# A minibinder against a Lon protease surface

The binder covered a surface of strands and loops, flanked by helices, on an ATP-dependent Lon protease from Roseobacteraceae. This surface offered a polar cluster with two arginines, several tryptophans, and a strand edge available for backbone hydrogen bonds.

Target sequence, possibly a single domain: MNKKPAQPHWAKKIRAAIKAADGGPSETDLAEAPVLNYWRPHMSRRGAPILWGMVSGHPRLAGGWITTSQLVAIDANRAWARTASRWYVLGRQFSDYERSIAMGLGVEETPAGFVQIDVPGYRPLDDLSLLDELLGAWRERMVFNDNGEG

Starting binder of 65 residues: NEDRDEDGNEDYFLLIITIVQVVEPEPGKRYRITITIVIRIRRDKKNKQKSKILSVTVIVEDLNQ

This is the structural model for those sequences.
Amino acid sequence: MNKKPAQPHWAKKIRAAIKAADGGPSETDLAEAPVLNYWRPHMSRRGAPILWGMVSGHPRLAGGWITTSQLVAIDANRAWARTASRWYVLGRQFSDYERSIAMGLGVEETPAGFVQIDVPGYRPLDDLSLLDELLGAWRERMVFNDNGEG
Amino acid sequence: NEDRDEDGNEDYFLLIITIVQVVEPEPGKRYRITITIVIRIRRDKKNKQKSKILSVTVIVEDLNQ
Repeated sequence: MNKKPAQPHWAKKIRAAIKAADGGPSETDLAEAPVLNYWRPHMSRRGAPILWGMVSGHPRLAGGWITTSQLVAIDANRAWARTASRWYVLGRQFSDYERSIAMGLGVEETPAGFVQIDVPGYRPLDDLSLLDELLGAWRERMVFNDNGEG
Repeated sequence: NEDRDEDGNEDYFLLIITIVQVVEPEPGKRYRITITIVIRIRRDKKNKQKSKILSVTVIVEDLNQ
């Protein structure tokens, strides 16, 4: 696959997000960030990882379920994520959402995966080791194909 | 390709809940009950999420041979 030499707007934004993630978030960055609860990584048809989750405090979107822009980094301890657009504070994972549904329905013993999400154009990516590999591969691809930004 | 750098670009999604219970109302008479609920969730033009139950399916399987 050949990368275009020009720097489209999205590539520049992703590279800036990667650079920000390398420095890590400041306390101010996280204080201003939206919170993403019940989060679950997904992969787009084009192989780009994203997060699916329930957002609060988003500057443009009302609270509710969203897909994020392309995920570029996730904290090793799962406290934050960086996407092309912004930092997110990560809260409860999707398994906690499943548990809340089970409690609301009065069923205490349910198999994992009894709540499924079908977001057209995306597939769940539950293997976080694979997620880490994909993020690394995207990082290498974006850095390697940088055309000498002056 | 705007889905790479935008949040909230999905049109809708489905929430599919599947509950499986094994019941034994009489000794040796076991049944598996499967309930599947399909909910569609989308944002309206005011950026508020709305949900609609599309289906509820109940399947009862006799487990006795």

At the start, an N-terminal loop of the binder placed Asp7 among target His58, Ser69, Arg86 and Tyr88. The binder's first strand paired, through the backbones of Leu14, Ile16 and Thr18, with target Asp118, Gln116 and Phe114.

Every structure and binding verdict here came from computation, not experiment. Each mutant was made from and compared with the template, the best design up to that point, and all mutations were in the binder.

## Glu10→Lys, Phe13→Ser and Arg43→Pro

Computed binding went down sharply with Glu10→Lys, Phe13→Ser and Arg43→Pro. In the template, Phe13 lay against target Trp52, Trp65 and Val119, Arg43 hydrogen-bonded to the backbone of target Ala62, and Glu10 only grazed the surface. The mutant could not be placed reliably. Serine would leave the hydrophobic patch largely uncovered, a plausible cause, although the other mutations may have contributed.

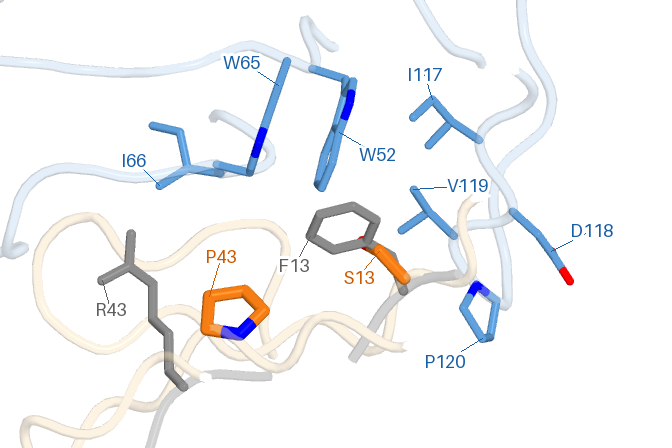
Phe13→Ser and Arg43→Pro, with old side chains in gray, new ones in orange, and target residues including Trp52, Trp65 and Val119 in blue. In every panel, a dashed line is a polar contact in that particular model; the text goes by what most predictions agree on, which may be fewer bonds.

## Asn1→Ala, Leu15→Asn and Ile17→Tyr

The combination of Asn1→Ala, Leu15→Asn and Ile17→Tyr was predicted to be strongly deleterious. Binder Leu15 had rested on target Val115 and Ile117, and binder Ile17 on target Phe114 and Val115, while Asn1 made little contact. No dependable pose emerged. A polar amide and a bulky phenol may have fitted this nonpolar stretch poorly, but neither was tested alone.

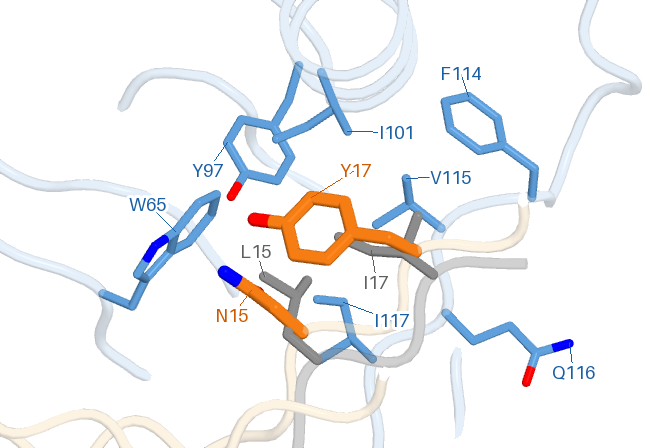
Leu15→Asn and Ile17→Tyr with target Phe114, Val115 and Ile117.

## Asp5→Glu, Gly8→Asp and Ile59→Thr

The mutant carrying Asp5→Glu, Gly8→Asp and Ile59→Thr was far inferior by the score. Binder Asp5 had leaned on target Trp10 and Lys13, and Gly8 had shared a backbone hydrogen bond with target Thr67. Since Ile59 had no lasting target contact, the two loop mutations were the likelier culprits, though there was no trustworthy structure to inspect.

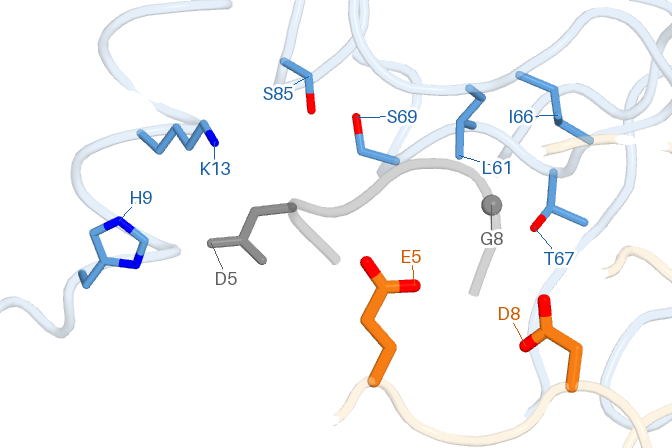
Asp5→Glu and Gly8→Asp with target Lys13, Thr67 and Ser85.

## Asp5→Ser

By itself, Asp5→Ser was expected to hurt badly. Besides its packing, the aspartate's backbone had hydrogen-bonded to target Lys13 and Ser85, and with serine the binder's position became uncertain. Serine has the same backbone groups, so the loss probably lay in the side chain, whose negative charge may have suited the basic residues of this region.

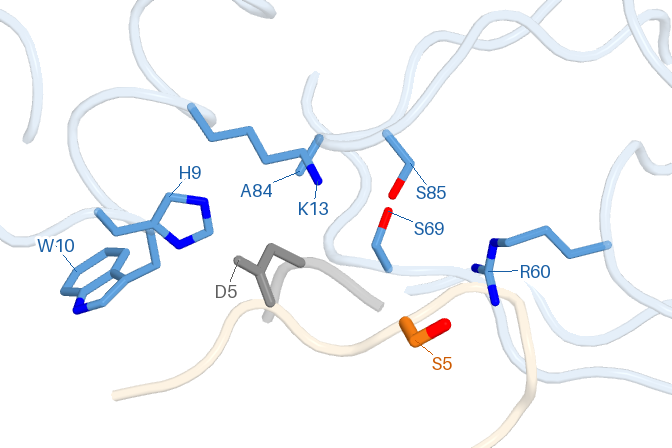
Asp5→Ser with target Trp10, Lys13 and Ser85.

## Asn1→Asp

Asn1→Asp was predicted to be neutral, and it was not kept. The asparagine had only brushed target Trp10, and the aspartate found no steady partner, as might be expected of a loose chain end.

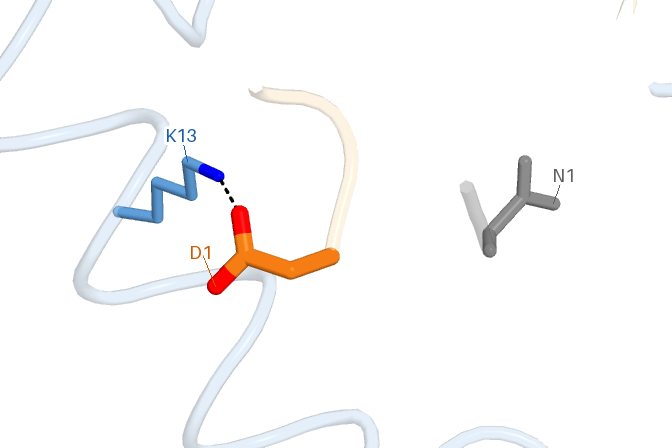
Asn1→Asp with target Lys13.

## Glu10→Gly

Computed binding hardly moved with Glu10→Gly, so the template stayed the same. Glancing contacts with target Thr67 and Val119 disappeared, which suggested that the glutamate side chain had contributed little in this pose.

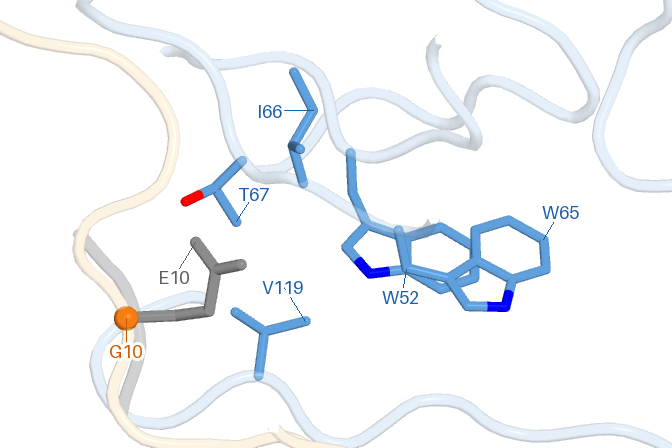
Glu10→Gly with target Trp65, Thr67 and Val119.

## Asp7→Pro, Phe13→Val and Gln49→Met

Together, Asp7→Pro, Phe13→Val and Gln49→Met sent computed binding far down. Binder Asp7 had hydrogen-bonded to target His58, Ser69 and Tyr88 and formed a salt bridge with target Arg86, none of which a proline ring can do. Valine offered target Trp52 and Trp65 less surface than phenylalanine, and methionine lacked the amide of Gln49, which had bonded to the backbone of target Trp65. The mutant had no reliable pose, and these possible causes could not be separated.

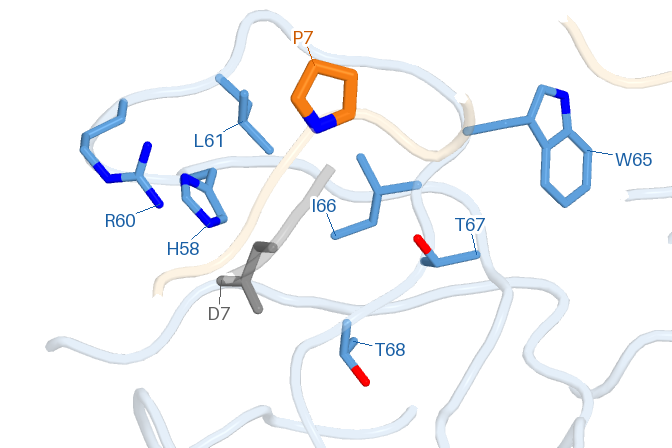
Asp7→Pro with target His58, Arg60 and Thr68.

## Gly8→Asp

Gly8→Asp alone was predicted to be highly deleterious. Glycine had held the binder's backbone against that of target Thr67, and no convincing complex was modelled without it. A side chain here probably crowded the target or disfavored a bend that glycine makes easily. This mutation was enough to account for the earlier loss when it accompanied Asp5→Glu and Ile59→Thr.

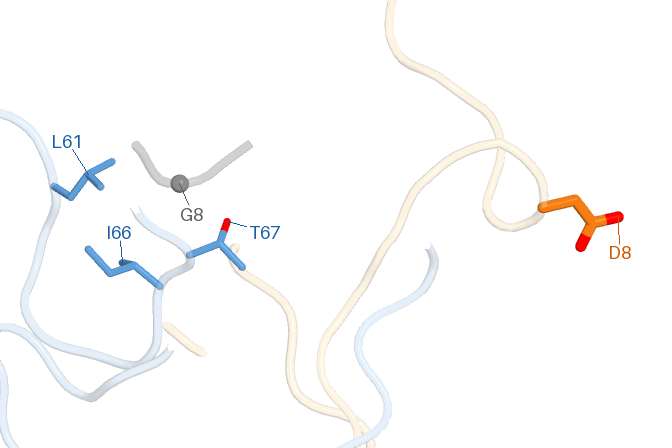
Gly8→Asp with target Leu61, Ile66 and Thr67.

## Asp5→Glu, Asp7→Glu and Gln49→Trp

With Asp5→Glu, Asp7→Glu and Gln49→Trp, computed binding went up, and this mutant became the template. Binder residue 5 left target Trp10 and Lys13 to hydrogen-bond with target Ser44 and lie against target Ile50 and Ser69. Glu7 lost the hydrogen bonds to target Ser69, but kept the links to target His58, Tyr88 and Arg86 and added a salt bridge to target Arg60. Trp49 rested on target Trp65 without the glutamine's hydrogen bond.

Elsewhere, binder Asn9 and Glu10 gained hydrogen bonds to the backbones of target Ala62 and Trp65, while the first strand lost packing against target Val115 and Leu105. Glutamate carries aspartate's charge one methylene farther out, which may have let the loop settle differently, but no single mutation could be credited.

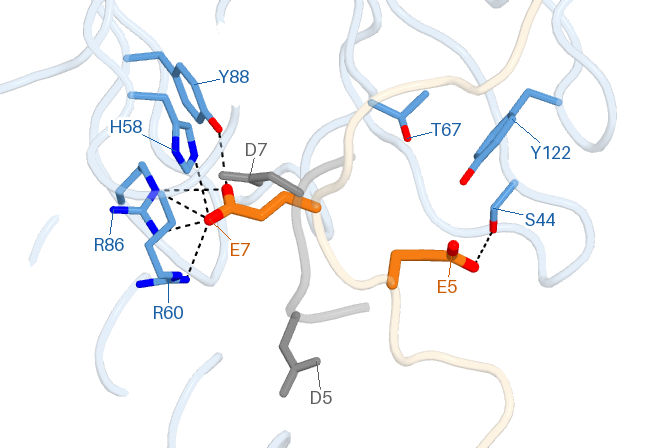
Asp7→Glu and Asp5→Glu with target Ser44, His58, Arg60, Arg86 and Tyr88.

## Arg4→Met, Glu5→Asn and Glu6→Leu

Arg4→Met, Glu5→Asn and Glu6→Leu were jointly expected to hurt a great deal. In the new template, Arg4 lay on target Trp10, Glu5 bonded to target Ser44, and Glu6 skimmed the surface. The mutant's placement was doubtful. Losing the acid at position 5 echoed Asp5→Ser, though its neighbors changed too.

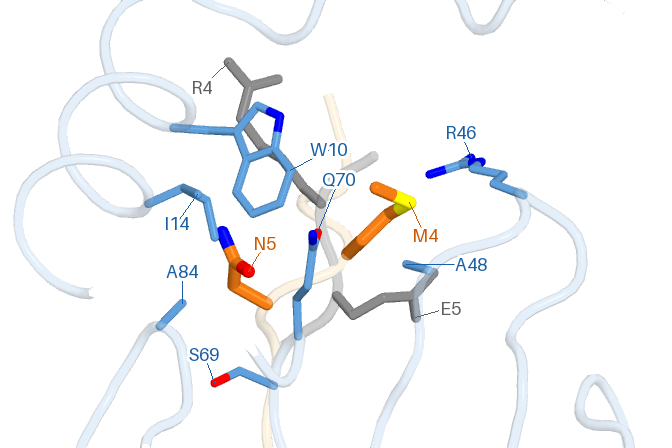
Glu5→Asn and Arg4→Met with target Trp10, Arg46 and Ser69.

## Glu2→Lys, Glu7→Asp and Asn9→Leu

By the score, Glu2→Lys, Glu7→Asp and Asn9→Leu made a much inferior binder. No pose was credible. Glu2 had lacked a steady partner, but shortening Glu7 may have cost the salt bridge to target Arg60, and leucine has no side-chain donor for the backbone of target Ala62. Aspartate had served at position 7 in the starting design, so the shortening could not simply take the blame.

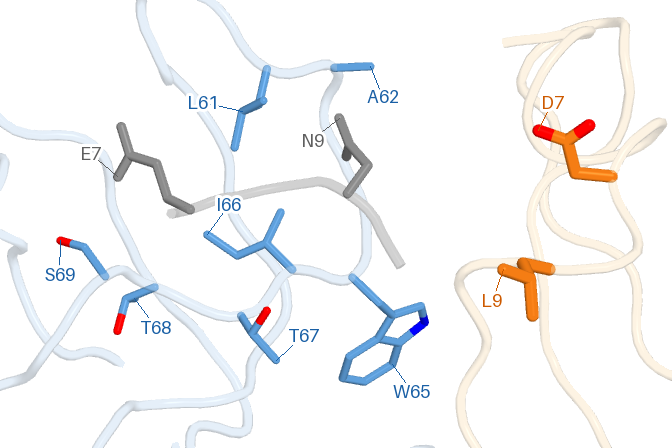
Glu7→Asp and Asn9→Leu with target Leu61, Ala62 and Thr68.

## Glu6→Asp, Phe13→Trp and Ile19→Val

Glu6→Asp, Phe13→Trp and Ile19→Val lowered computed binding greatly. Yet Trp13 met the same target residues as phenylalanine had: Trp52, Trp65, Ile117 and Val119. Val19 settled against target Val107 and Phe114, and Asp6 lost only marginal contacts. Binder Glu5 and Leu15 came away from target Ile50 and Ile117, respectively, although other loop contacts appeared. The larger indole may have displaced the binder, but the contacts did not explain so large a drop.

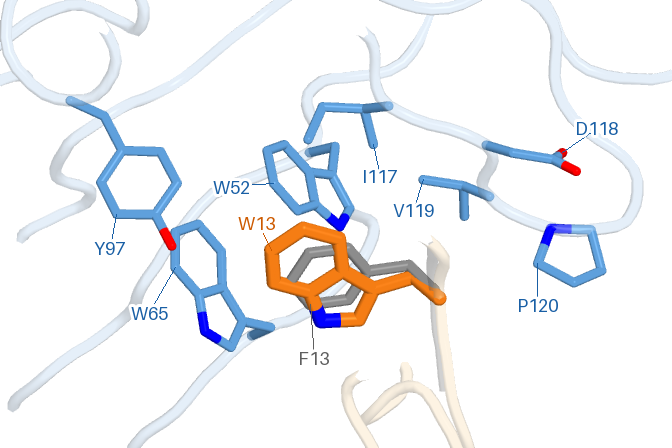
Phe13→Trp with target Trp52, Trp65, Ile117 and Val119.

## Asp3→Glu

Asp3→Glu was expected to make little difference and was not carried forward. The aspartate had just reached target Trp10 and Arg46, and the glutamate only grazed the latter, so the charge stayed at the fringe of the interface.

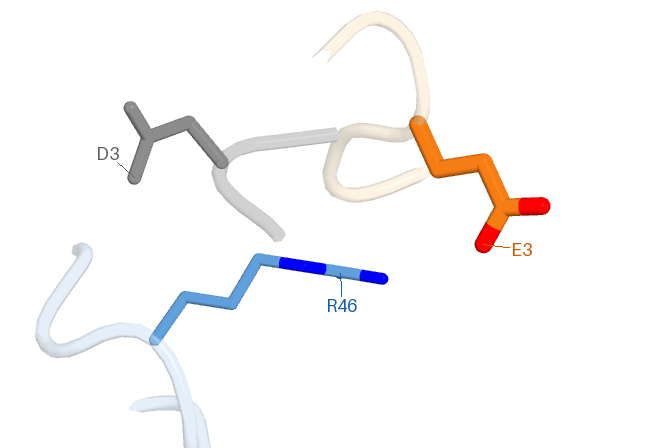
Asp3→Glu with target Arg46.

## Arg4→Phe

Arg4→Phe was predicted to be beneficial and entered the template. Both side chains lay against target Trp10, but a neutral aromatic ring plausibly suited that indole better, and it removed a positive charge from the vicinity of target Arg46. Farther away, the backbone of binder Glu7 gained a hydrogen bond to target Arg60, and binder Leu15 and Ile19 reached target Ile101 and Val107, respectively.

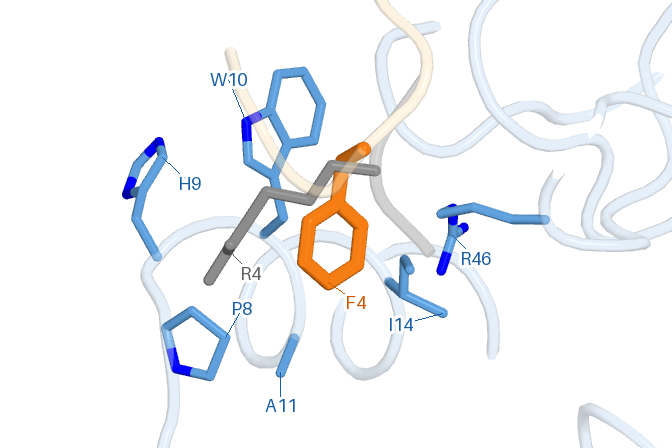
Arg4→Phe with target Trp10, Ile14 and Arg46.

## Glu10→Pro

The Glu10→Pro mutant was level with the template by the score and did not replace it. Glu10 had hydrogen-bonded to target Trp65 and Thr67 and touched target Ile66, whereas proline leaned on target Trp52. Binder Asn9 picked up a hydrogen bond to the backbone of target Trp65, perhaps offsetting those losses and some reduced packing along the first strand.

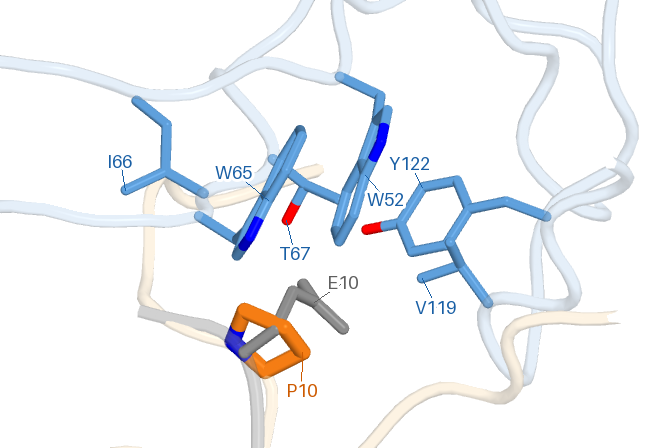
Glu10→Pro with target Trp52, Trp65 and Thr67.

## Glu6→Pro, Glu10→Pro and Lys46→Asp

Combining Glu6→Pro, Glu10→Pro and Lys46→Asp gave a mutant superior by the score, and all three were kept. Binder residue 6 left target Trp10 and only skirted target Thr67, Thr68 and Ser69. Pro10 sat against target Ile66, and binder residue 46 had no steady contact before or after.

Binder Phe4 now also reached target Ala48 and Trp138, and its backbone hydrogen-bonded to target Arg46. That arginine lost a salt bridge with binder Glu5, and Leu15 left target Ile101. Prolines restrict the backbone and may have steadied the loop in a useful shape. Since Glu10→Pro alone was neutral, the gain apparently required at least one of the other mutations.

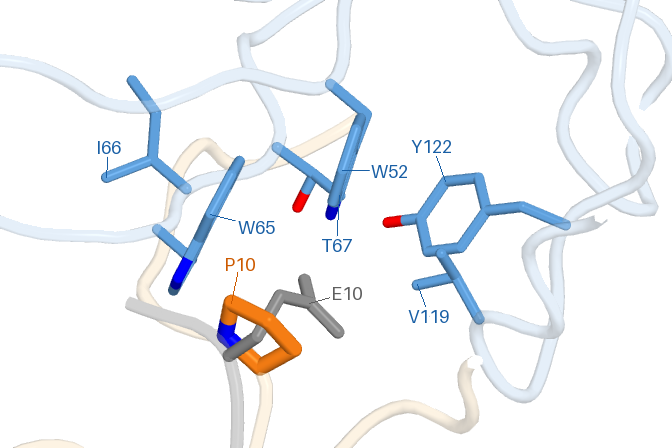
Glu10→Pro with target Trp65, Ile66 and Thr67.

## The final design and what the target favored

This last mutant was the best overall, with predicted binding far above that of the start. It carried Arg4→Phe, Asp5→Glu, Glu6→Pro, Asp7→Glu, Glu10→Pro, Lys46→Asp and Gln49→Trp.

Final binder: NEDFEPEGNPDYFLLIITIVQVVEPEPGKRYRITITIVIRIRRDKDNKWKSKILSVTVIVEDLNQ

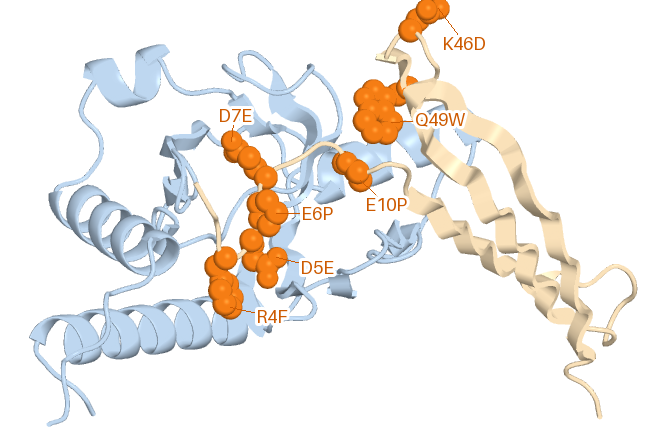
The final complex, with the target in pale blue, the binder in pale orange, and side chains that differ from the start as orange spheres.

In the binder's loop, the predictions favored phenylalanine at position 4 against target Trp10, an acid at 5, and glycine at 8 beside target Thr67. The best design had glutamate at both 5 and 7, the latter bridging target Arg60 and Arg86. These glutamates, the prolines at 6 and 10, and the tryptophan at 49 were favored only as parts of combinations.

Along the binder's first strand, the favored designs kept backbone pairing through positions 14, 16 and 18, phenylalanine at 13 against target Trp52 and Trp65, and aliphatic side chains at 15, 17 and 19. Binder positions 1, 3 and 10 tolerated the single mutations tried.

The clearest things to avoid, by the predictions, were serine at 5 and aspartate at 8. Resizing Phe13, removing the acid at 7, and adding polar groups at 15 and 17 also looked unfavorable, though each was seen only alongside other mutations.